Biochemist: The target is a biotin/lipoyl-binding protein from Bacillota.

Target sequence: MKYIVTINNIEYEVEVDHGKVGVISTREVSGAATVSTAAPASSAAEVKPQPSEQAQATPSQPASANLSGGEAIKAPMPGTILDIKVNVGEAVKRGQVILILEAMKMENEIVAPADGTVAQIQAAKGSSVNAGDVLAVLN

Starting minibinder sequence: SFYEEELAREMREVMRKIQRLYEEGSEEQRRNIEEGFTLADKLMDISPALALFIMKIFYELMRRGEKVPIDVRPQ

Backbone model:
């Protein structure tokens, strides 16, 4: 099975067979593909004012989670929460493991990005998360 | 099999390296890593070997602080 992988203007032609990956060719892709689009481009006018913001699209979160002003700990990858190692109100240090996330068939330790106190825990054991989802908030 | 175990071991190693970049990274770098891990997760359904290949290249580019647009399509 062949795939074309483009990374940072380098195109790899890759063959995947029986769990092995072979690079068939590599070429740099640069140049004229970059067409300057004028910034005011294409105000194709389909900026139609949204049909009235249906105010009923309330964010399901009654607490705009950002109200705390604390630092959010986000999932770096999609996965499933296996374990939560801390409680709300617990003081943590930078680098301390907060929870375990199963992703890509391995356990990933999610750590505190800074010293602080756990203000909220939004993750739930056994639940699935996407990359960028808030798992906890530190103050 | 021994060779599937080797693939899994290499995957764990490169994932830990990228997670360290995530922990120390700016918001912009964290978003780039989130996108890269999302792609890798999808690639695991197709081929773990391809996912590993992509993650190794991604790590090297992110370690240098470069933005890395990645596109993968079957041929």
């Amino acid at each position: 099975m062949k795939y074309i992988v483009t990374i940072n203007n380098i195109e790899y032609e890759v063959e995947v067979d029986h769990g092995k990956v072979g690079v068939i060719s590599t070429r740099e892709v640069s140049g004229a593909a970059t067409v300057s689009t004028a910034a005011p481009a294409s105000s194709a006018a389909e900026v139609k004012p949204q049909p009235s913001e249906q105010a009923q699209a309330t964010p399901s979160q009654p607490a705009s989670a950002n109200l705390s002003g604390g630092e959010a700990i986000k999932a770096p990858m999609p996965g499933t929460i296996l374990d939560i190692k801390v409680n709300v109100g617990e003081a943590v240090k930078r680098g301390q493991v907060i929870l375990i996330l199963e992703a890509m068939k391995m356990e990933n330790e999610i750590v505190a990005p800074a010293d602080g106190t756990v203000a909220q825990i939004q993750a739930a054991k056994g639940s699935s998360v996407n990359a960028g989802d808030v798992l906890a908030v530190l103050n | 099999s021994f060779y599937e175990e080797e693939l899994a071991r290499e995957m764990r190693e490169v994932m830990r390296k990228i997670q360290r970049l995530y922990e120390e990274g700016s918001e912009e770098q964290r978003r780039n890593i989130e996108e890269g891990f999302t792609l890798a997760d999808k690639l695991m359904d197709i081929s773990p070997a391809l996912a590993l290949f992509i993650m190794k290249i991604f790590y090297e580019l992110m370690r240098r602080g470069e933005k890395v647009p990645i596109d993968v399509r079957p041929q």

Structural biologist: Every complex we discuss is a computed model, so the binding outcomes are predictions rather than measurements.

Biochemist: The first round edits the binder with K67P+D71T. What happens?

Structural biologist: Predicted binding is essentially unchanged, so the starting design remains the incumbent. Loop residue 67 only grazes target Asn8, whether lysine or proline. Residue 71, in the binder's strand, hydrogen-bonds to target Thr6 backbone to backbone, which threonine does just as aspartate does.

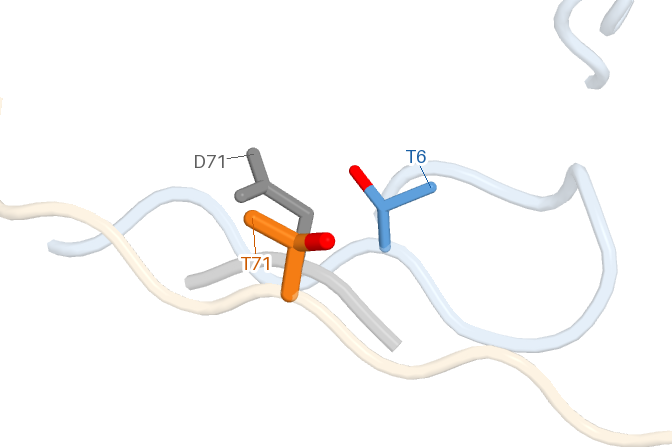
D71T beside target Thr6, with the old side chain gray, the new one orange and target residues blue. The close-ups each come from a single predicted structure, whose polar contacts are dashed; some don't hold up in repeat predictions, and the text doesn't count them.

Biochemist: What about E23V+D71N?

Structural biologist: Again predicted binding is about the same, and neither edit is kept. In the first helix, valine settles against target Val111, which Glu23 only brushes, but the extra nonpolar contact brings no evident gain here. Asn71 retains the backbone bond to target Thr6.

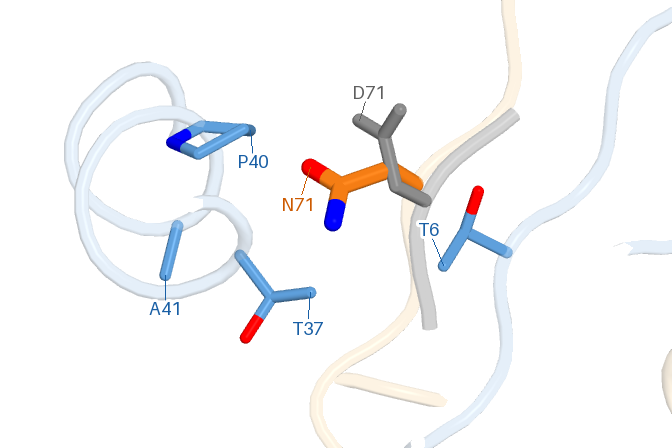
D71N with target Thr6, Thr37, Pro40 and Ala41.

Biochemist: And D41S+L61K+D71T?

Structural biologist: These leave predicted binding effectively unchanged, and the incumbent stays. Ser41, in the second helix, meets target Pro78 as aspartate does. Lys61, in the third, rests against target Ile7 more fully than leucine, plausibly through its hydrocarbon stem. Thr71 preserves the strand pairing.

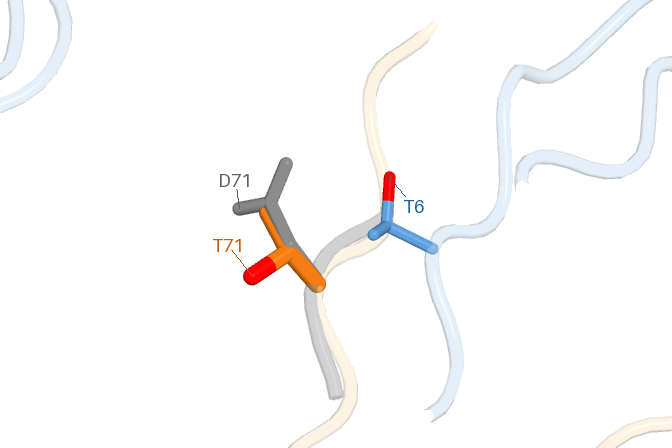
D71T next to target Thr6.

Biochemist: How does R12K+Y22R fare?

Structural biologist: Predicted binding is sharply reduced, so both are discarded. In the incumbent's first helix, Arg12 lies against target Met106 and Tyr22 against target Pro76. The variant cannot be placed reliably, so its contacts are unknown. Aromatic rings stack well on proline, and losing that could matter, but the edits aren't tested separately.

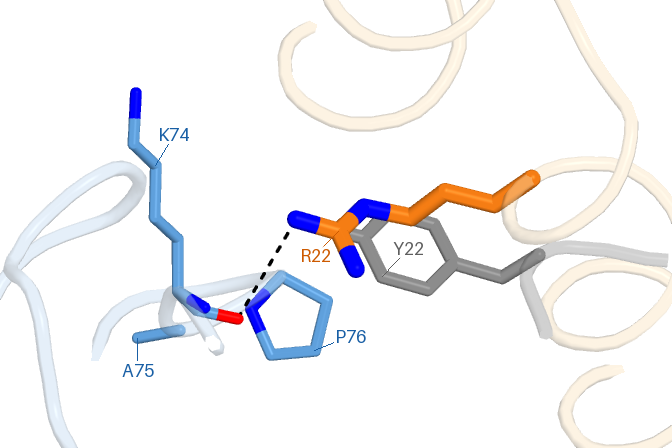
Y22R with target Lys74, Ala75 and Pro76.

Biochemist: Next is L61K+P69V+D71T.

Structural biologist: Predicted binding is greatly improved, and this becomes the incumbent. Lys61 meets target Ile7, and Thr71 stays paired with target Thr6. Val69, in the loop before the strand, keeps proline's backbone bond to target Asn8 and adds further hydrogen bonding to that residue. The binder's Lys67 backbone now bonds to Asn8 too, and its Asp41 reaches target Met104.

Biochemist: Can we tell which edit is responsible?

Structural biologist: P69V is the likeliest, since the others appear in the third round without benefit, though it isn't tested alone. Valine has the backbone NH that proline lacks and readily adopts an extended shape, which may help the loop fit around target Asn8.

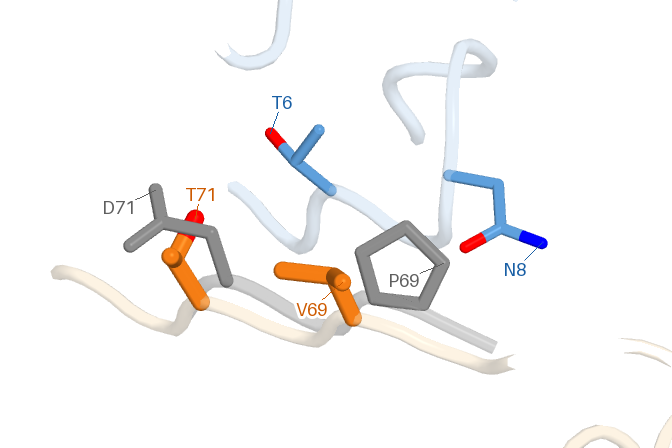
P69V and D71T alongside target Thr6 and Asn8.

Biochemist: On that new incumbent, what does Y3W+Y22A do?

Structural biologist: It leaves predicted binding much reduced and is dropped. Binder position 3, early in the first helix, has no lasting target contact with either ring. Ala22 gives up tyrosine's contact with target Pro76, while binder Gln19 loses target Met77 and Asp41 loses target Pro78. I infer that the Tyr22 ring helps seat the helices on this loop, which also fits the round with Y22R.

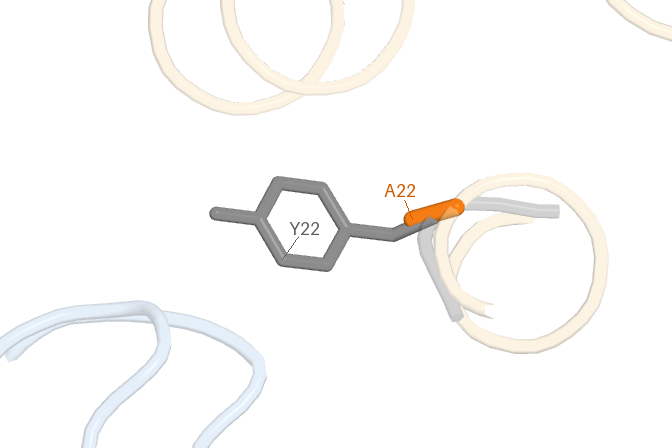
Y22A, with the old binder laid onto the new pose and no target residue near enough to draw.

Biochemist: Then E34F+A49E?

Structural biologist: Predicted binding is strongly reduced, so the incumbent holds. Glu34, in the second helix, touches target Pro76, Ala131 and Gly132; phenylalanine keeps the latter pair but loses Pro76. In the third helix, Ala49 sits against target Lys20, whereas glutamate shifts to target Gly19 and Val21. Either site may be too snug for a larger side chain.

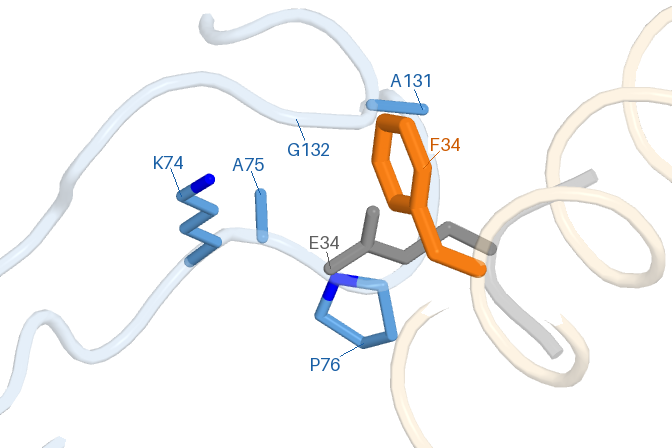
E34F among target Lys74, Ala75, Pro76, Ala131 and Gly132.

Biochemist: What comes of E23V+D45P?

Structural biologist: Predicted binding is improved, and both edits join the incumbent. Where Glu23 only skims target Val111, valine nestles against Val111 and Pro113, a nonpolar patch suited to it. Position 45, in the second helix, makes no persistent target contact before or after. Nearby, binder Ala40 gains target Met104 as Asp41 releases it. E23V brings no gain in the second round, so the benefit could reflect the new background, a shape effect of proline, or both.

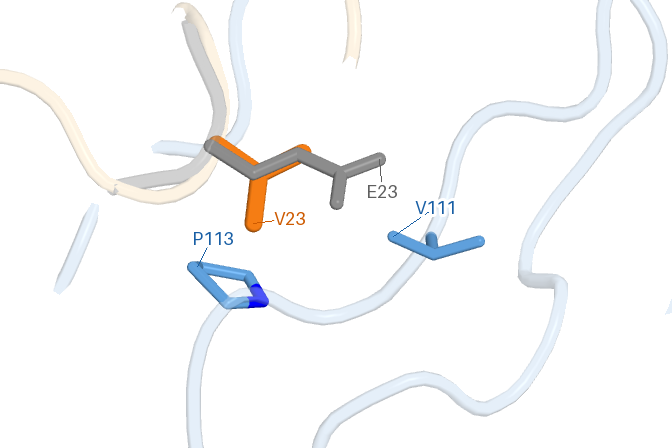
E23V with target Val111 and Pro113.

Biochemist: Now E35L+F53L+K61A.

Structural biologist: That combination gives greatly reduced predicted binding and isn't kept. Position 35 has no stable target contact either way. Phe53, in the third helix, spans target Tyr12, Val14, Val21 and Val23, while leucine reaches only Val21. Ala61 scarcely reaches target Ile7, and binder Val69 loses its hydrogen bonds to target Asn8, although Lys67 pairs with that backbone. Underfilling the hydrophobic face of the target's sheet is a plausible cause.

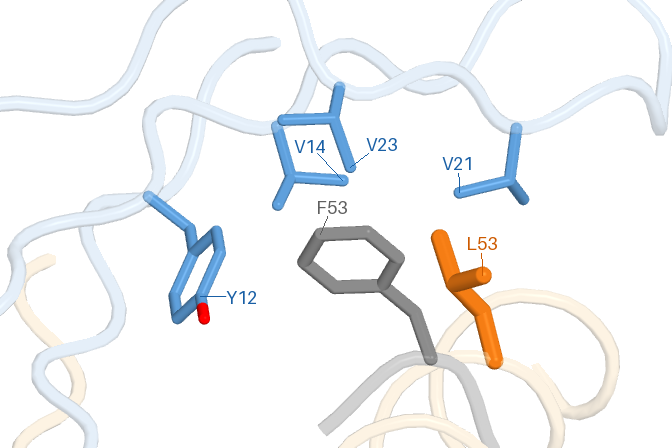
F53L with target Tyr12, Val14, Val21 and Val23.

Biochemist: And E27P+D41S, both in the second helix?

Structural biologist: Predicted binding is roughly unchanged, and the incumbent stands. Pro27 gives up glutamate's faint contact with target Lys74. Ser41 only grazes target Pro78 and Met104, whereas aspartate rests on Pro78. As in the third round, that acid seems dispensable.

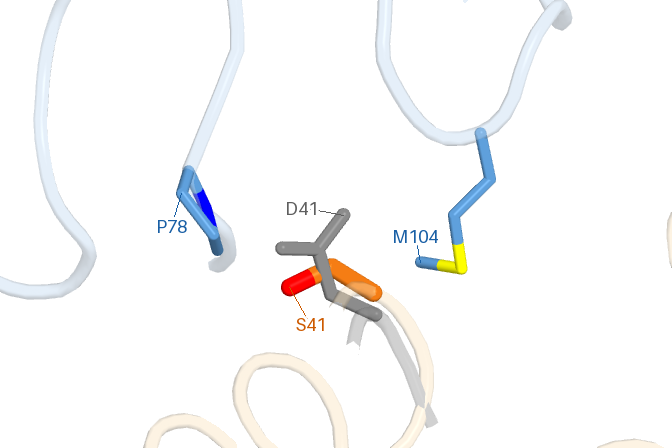
D41S near target Pro78 and Met104.

Biochemist: Where does Y3A+F37Y+D41I land?

Structural biologist: With predicted binding heavily reduced, it is set aside. Ala3 loses a marginal contact with target Lys20. Phe37, in the second helix, covers target Pro76, Met77 and Met104; tyrosine loses Met104, which Ile41 picks up alongside target Pro78. Binder Gln19 also loses target Met77 and its hydrogen bond to target Asn108. A hydroxyl at 37 or a branched chain at 41 may disturb this nonpolar cluster, but I can't separate the effects.

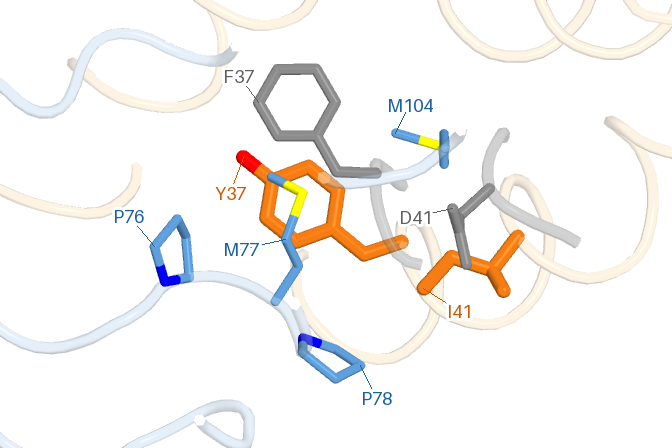
F37Y and D41I with target Pro76, Met77, Pro78 and Met104.

Biochemist: What about E34K+A49M?

Structural biologist: Predicted binding is severely reduced, and neither carries forward. The incumbent's Glu34 lies against target Pro76, Ala131 and Gly132, and its Ala49 against target Gly19 and Lys20. No trustworthy arrangement emerges for the variant. Reversing the charge at 34 or crowding 49 could be responsible. Both rounds that enlarge Ala49 also replace Glu34, so the cause stays open.

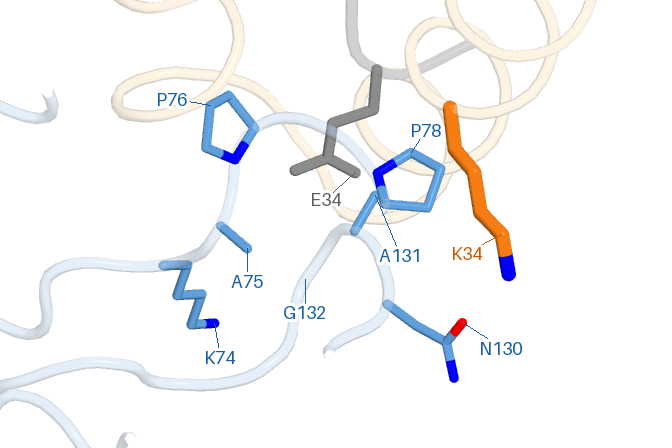
E34K with target Lys74, Ala75, Pro76, Pro78, Asn130, Ala131 and Gly132.

Biochemist: How about K67Y+V69P+T71D?

Structural biologist: Here predicted binding is greatly reduced, so the incumbent remains. Tyr67 lacks the backbone hydrogen bond that Lys67 makes to target Asn8. Pro69 keeps the backbone pairing with Asn8 but forfeits valine's additional bonding, while Asp71 still pairs with target Thr6. A new salt bridge from binder Glu24 to target Arg94 doesn't compensate. This mirrors the fifth round and supports the idea that bonding around Asn8 matters.

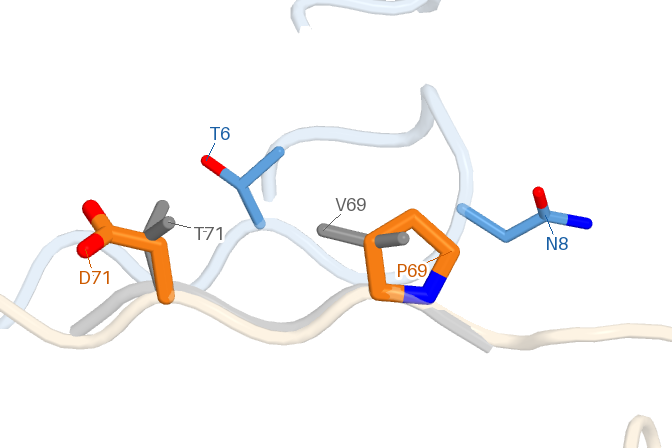
V69P and T71D beside target Thr6 and Asn8.

Biochemist: Next comes R12F+R30Y.

Structural biologist: Predicted binding is drastically reduced, and the pair is dropped. In the incumbent, Arg12 lies along target Met106, and Arg30, in the second helix, lightly touches target Glu71 and Pro113. The variant's placement is too uncertain to read contacts from. Both rounds replacing Arg12 fare poorly, so its long, flexible side chain may suit Met106, but each includes another edit.

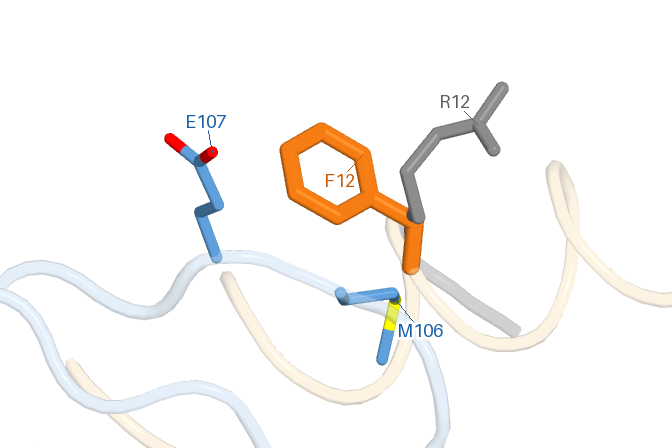
R12F with target Met106 and Glu107, the variant laid onto the earlier design's pose.

Biochemist: What does Q19M+A40Y give?

Structural biologist: Much reduced predicted binding, so we keep the incumbent. Gln19, in the first helix, touches target Met77 and hydrogen-bonds to target Asn108. Methionine spreads over target Pro76, Met77, Asn108 and Ile110 but loses that bond. Tyr40 touches target Met104 as alanine does, yet the binder's Glu34, Asp41 and Met44 lose target Pro76, Pro78 and Met104, respectively. The bulky ring may push the second helix away, and added nonpolar contact may be a poor trade for the hydrogen bond.

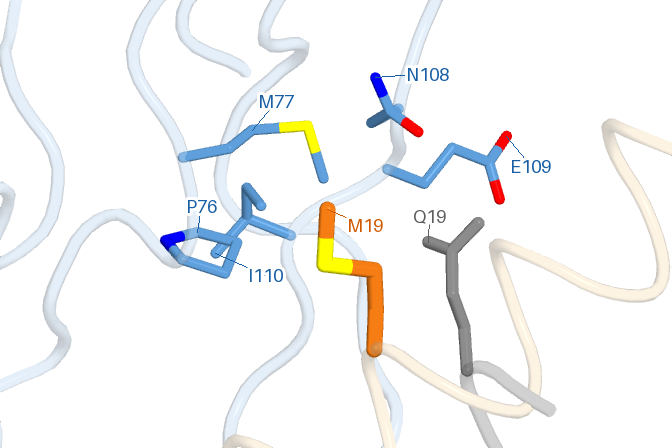
Q19M with target Pro76, Met77, Asn108, Glu109 and Ile110.

Biochemist: And F37W+K61H+I70R?

Structural biologist: Predicted binding is sharply reduced, and none is retained. The incumbent's Phe37 fits against target Pro76, Met77 and Met104, while Lys61 and the strand's Ile70 both meet target Ile7. The model offers no dependable complex for the variant. Tryptophan may be too large, and arginine would bring charge to a hydrophobic contact, but these are inferences from the incumbent.

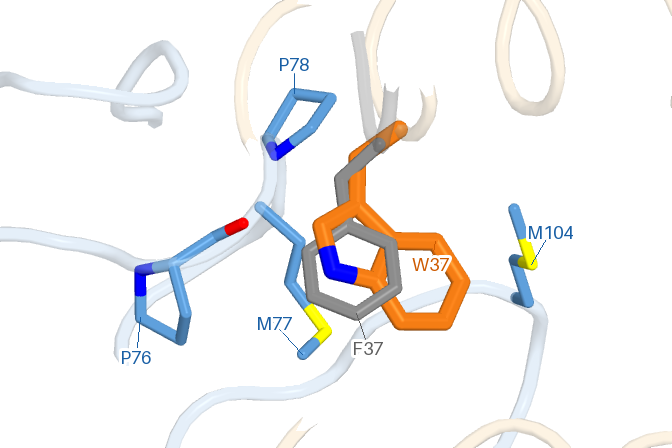
F37W with target Pro76, Met77, Pro78 and Met104.

Biochemist: What happens with F37I+L50Y?

Structural biologist: Predicted binding is strongly reduced, leaving the incumbent in place. Its Phe37 covers the target's Pro76, Met77 and Met104, and its Leu50, in the third helix, fits against target Tyr3 and Val16. The variant's position is unresolved. Isoleucine lacks the flat ring, and tyrosine might overfill the leucine site. Every replacement of Phe37 accompanies a large loss, suggesting a close fit, although none is tested alone.

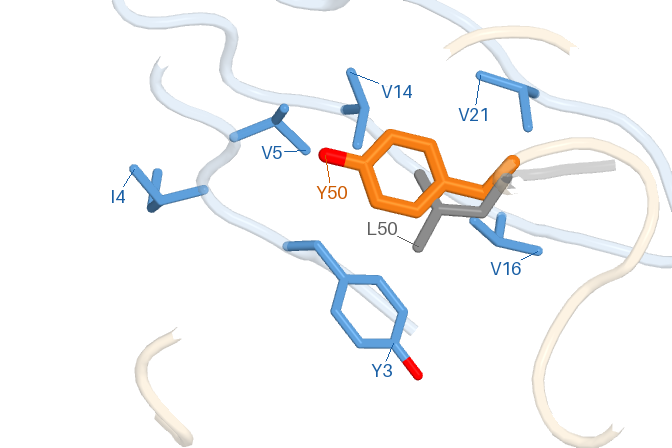
L50Y with target Tyr3, Ile4, Val5, Val14, Val16 and Val21, the variant laid onto the earlier design's pose.

Biochemist: Which design is best overall?

Structural biologist: The incumbent from the eighth round, carrying E23V+D45P+L61K+P69V+D71T. Its predicted binding is greatly improved over the start, and its interface is modeled with confidence.

Final sequence: SFYEEELAREMREVMRKIQRLYVEGSEEQRRNIEEGFTLADKLMPISPALALFIMKIFYEKMRRGEKVVITVRPQ

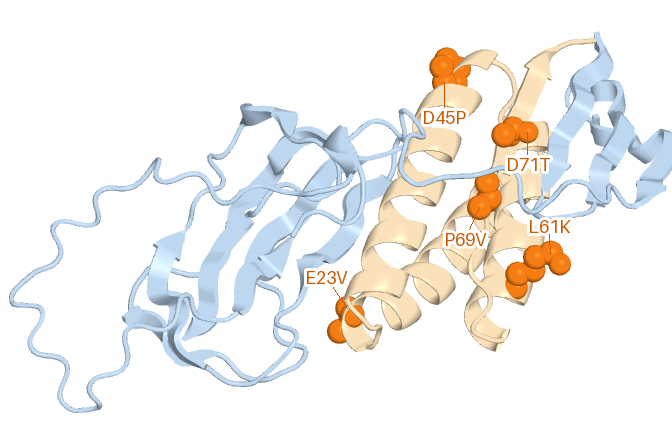
The final complex, with the target pale blue, the binder pale orange and side chains that differ from the start shown as orange spheres.

Biochemist: So what does this target want from a binder?

Structural biologist: The predictions favor gripping two surfaces. On one, the binder's strand pairs with the backbone of target Lys2, Ile4 and Thr6, and its preceding loop bonds to target Asn8, with valine favored over proline at 69. Position 71 accepts aspartate, asparagine or threonine. The hydrophobic side chains of binder Leu50, Phe53, Ile54, Ile57, Ile70 and Val72 cover the target's sheet, with a large ring apparently preferred at 53.

On the other, the predictions favor rings at binder 22 and 37 against target Pro76, specifically phenylalanine at 37. Binder Met15 and Met44 meet the target's methionines, Val23 suits target Val111 and Pro113, and polar Gln19 bonds to target Asn108. The best design also retains Arg12, Glu34 and small alanines at 40 and 49.

The changes to avoid appear to be shrinking those rings, adding bulk at 40, 49 or 50, putting charge at 70 and sacrificing hydrogen bonds to target Asn8 or Asn108. Since the edits come in groups, each preference is an inference, but the predictions favor a close fit over simply adding contacts.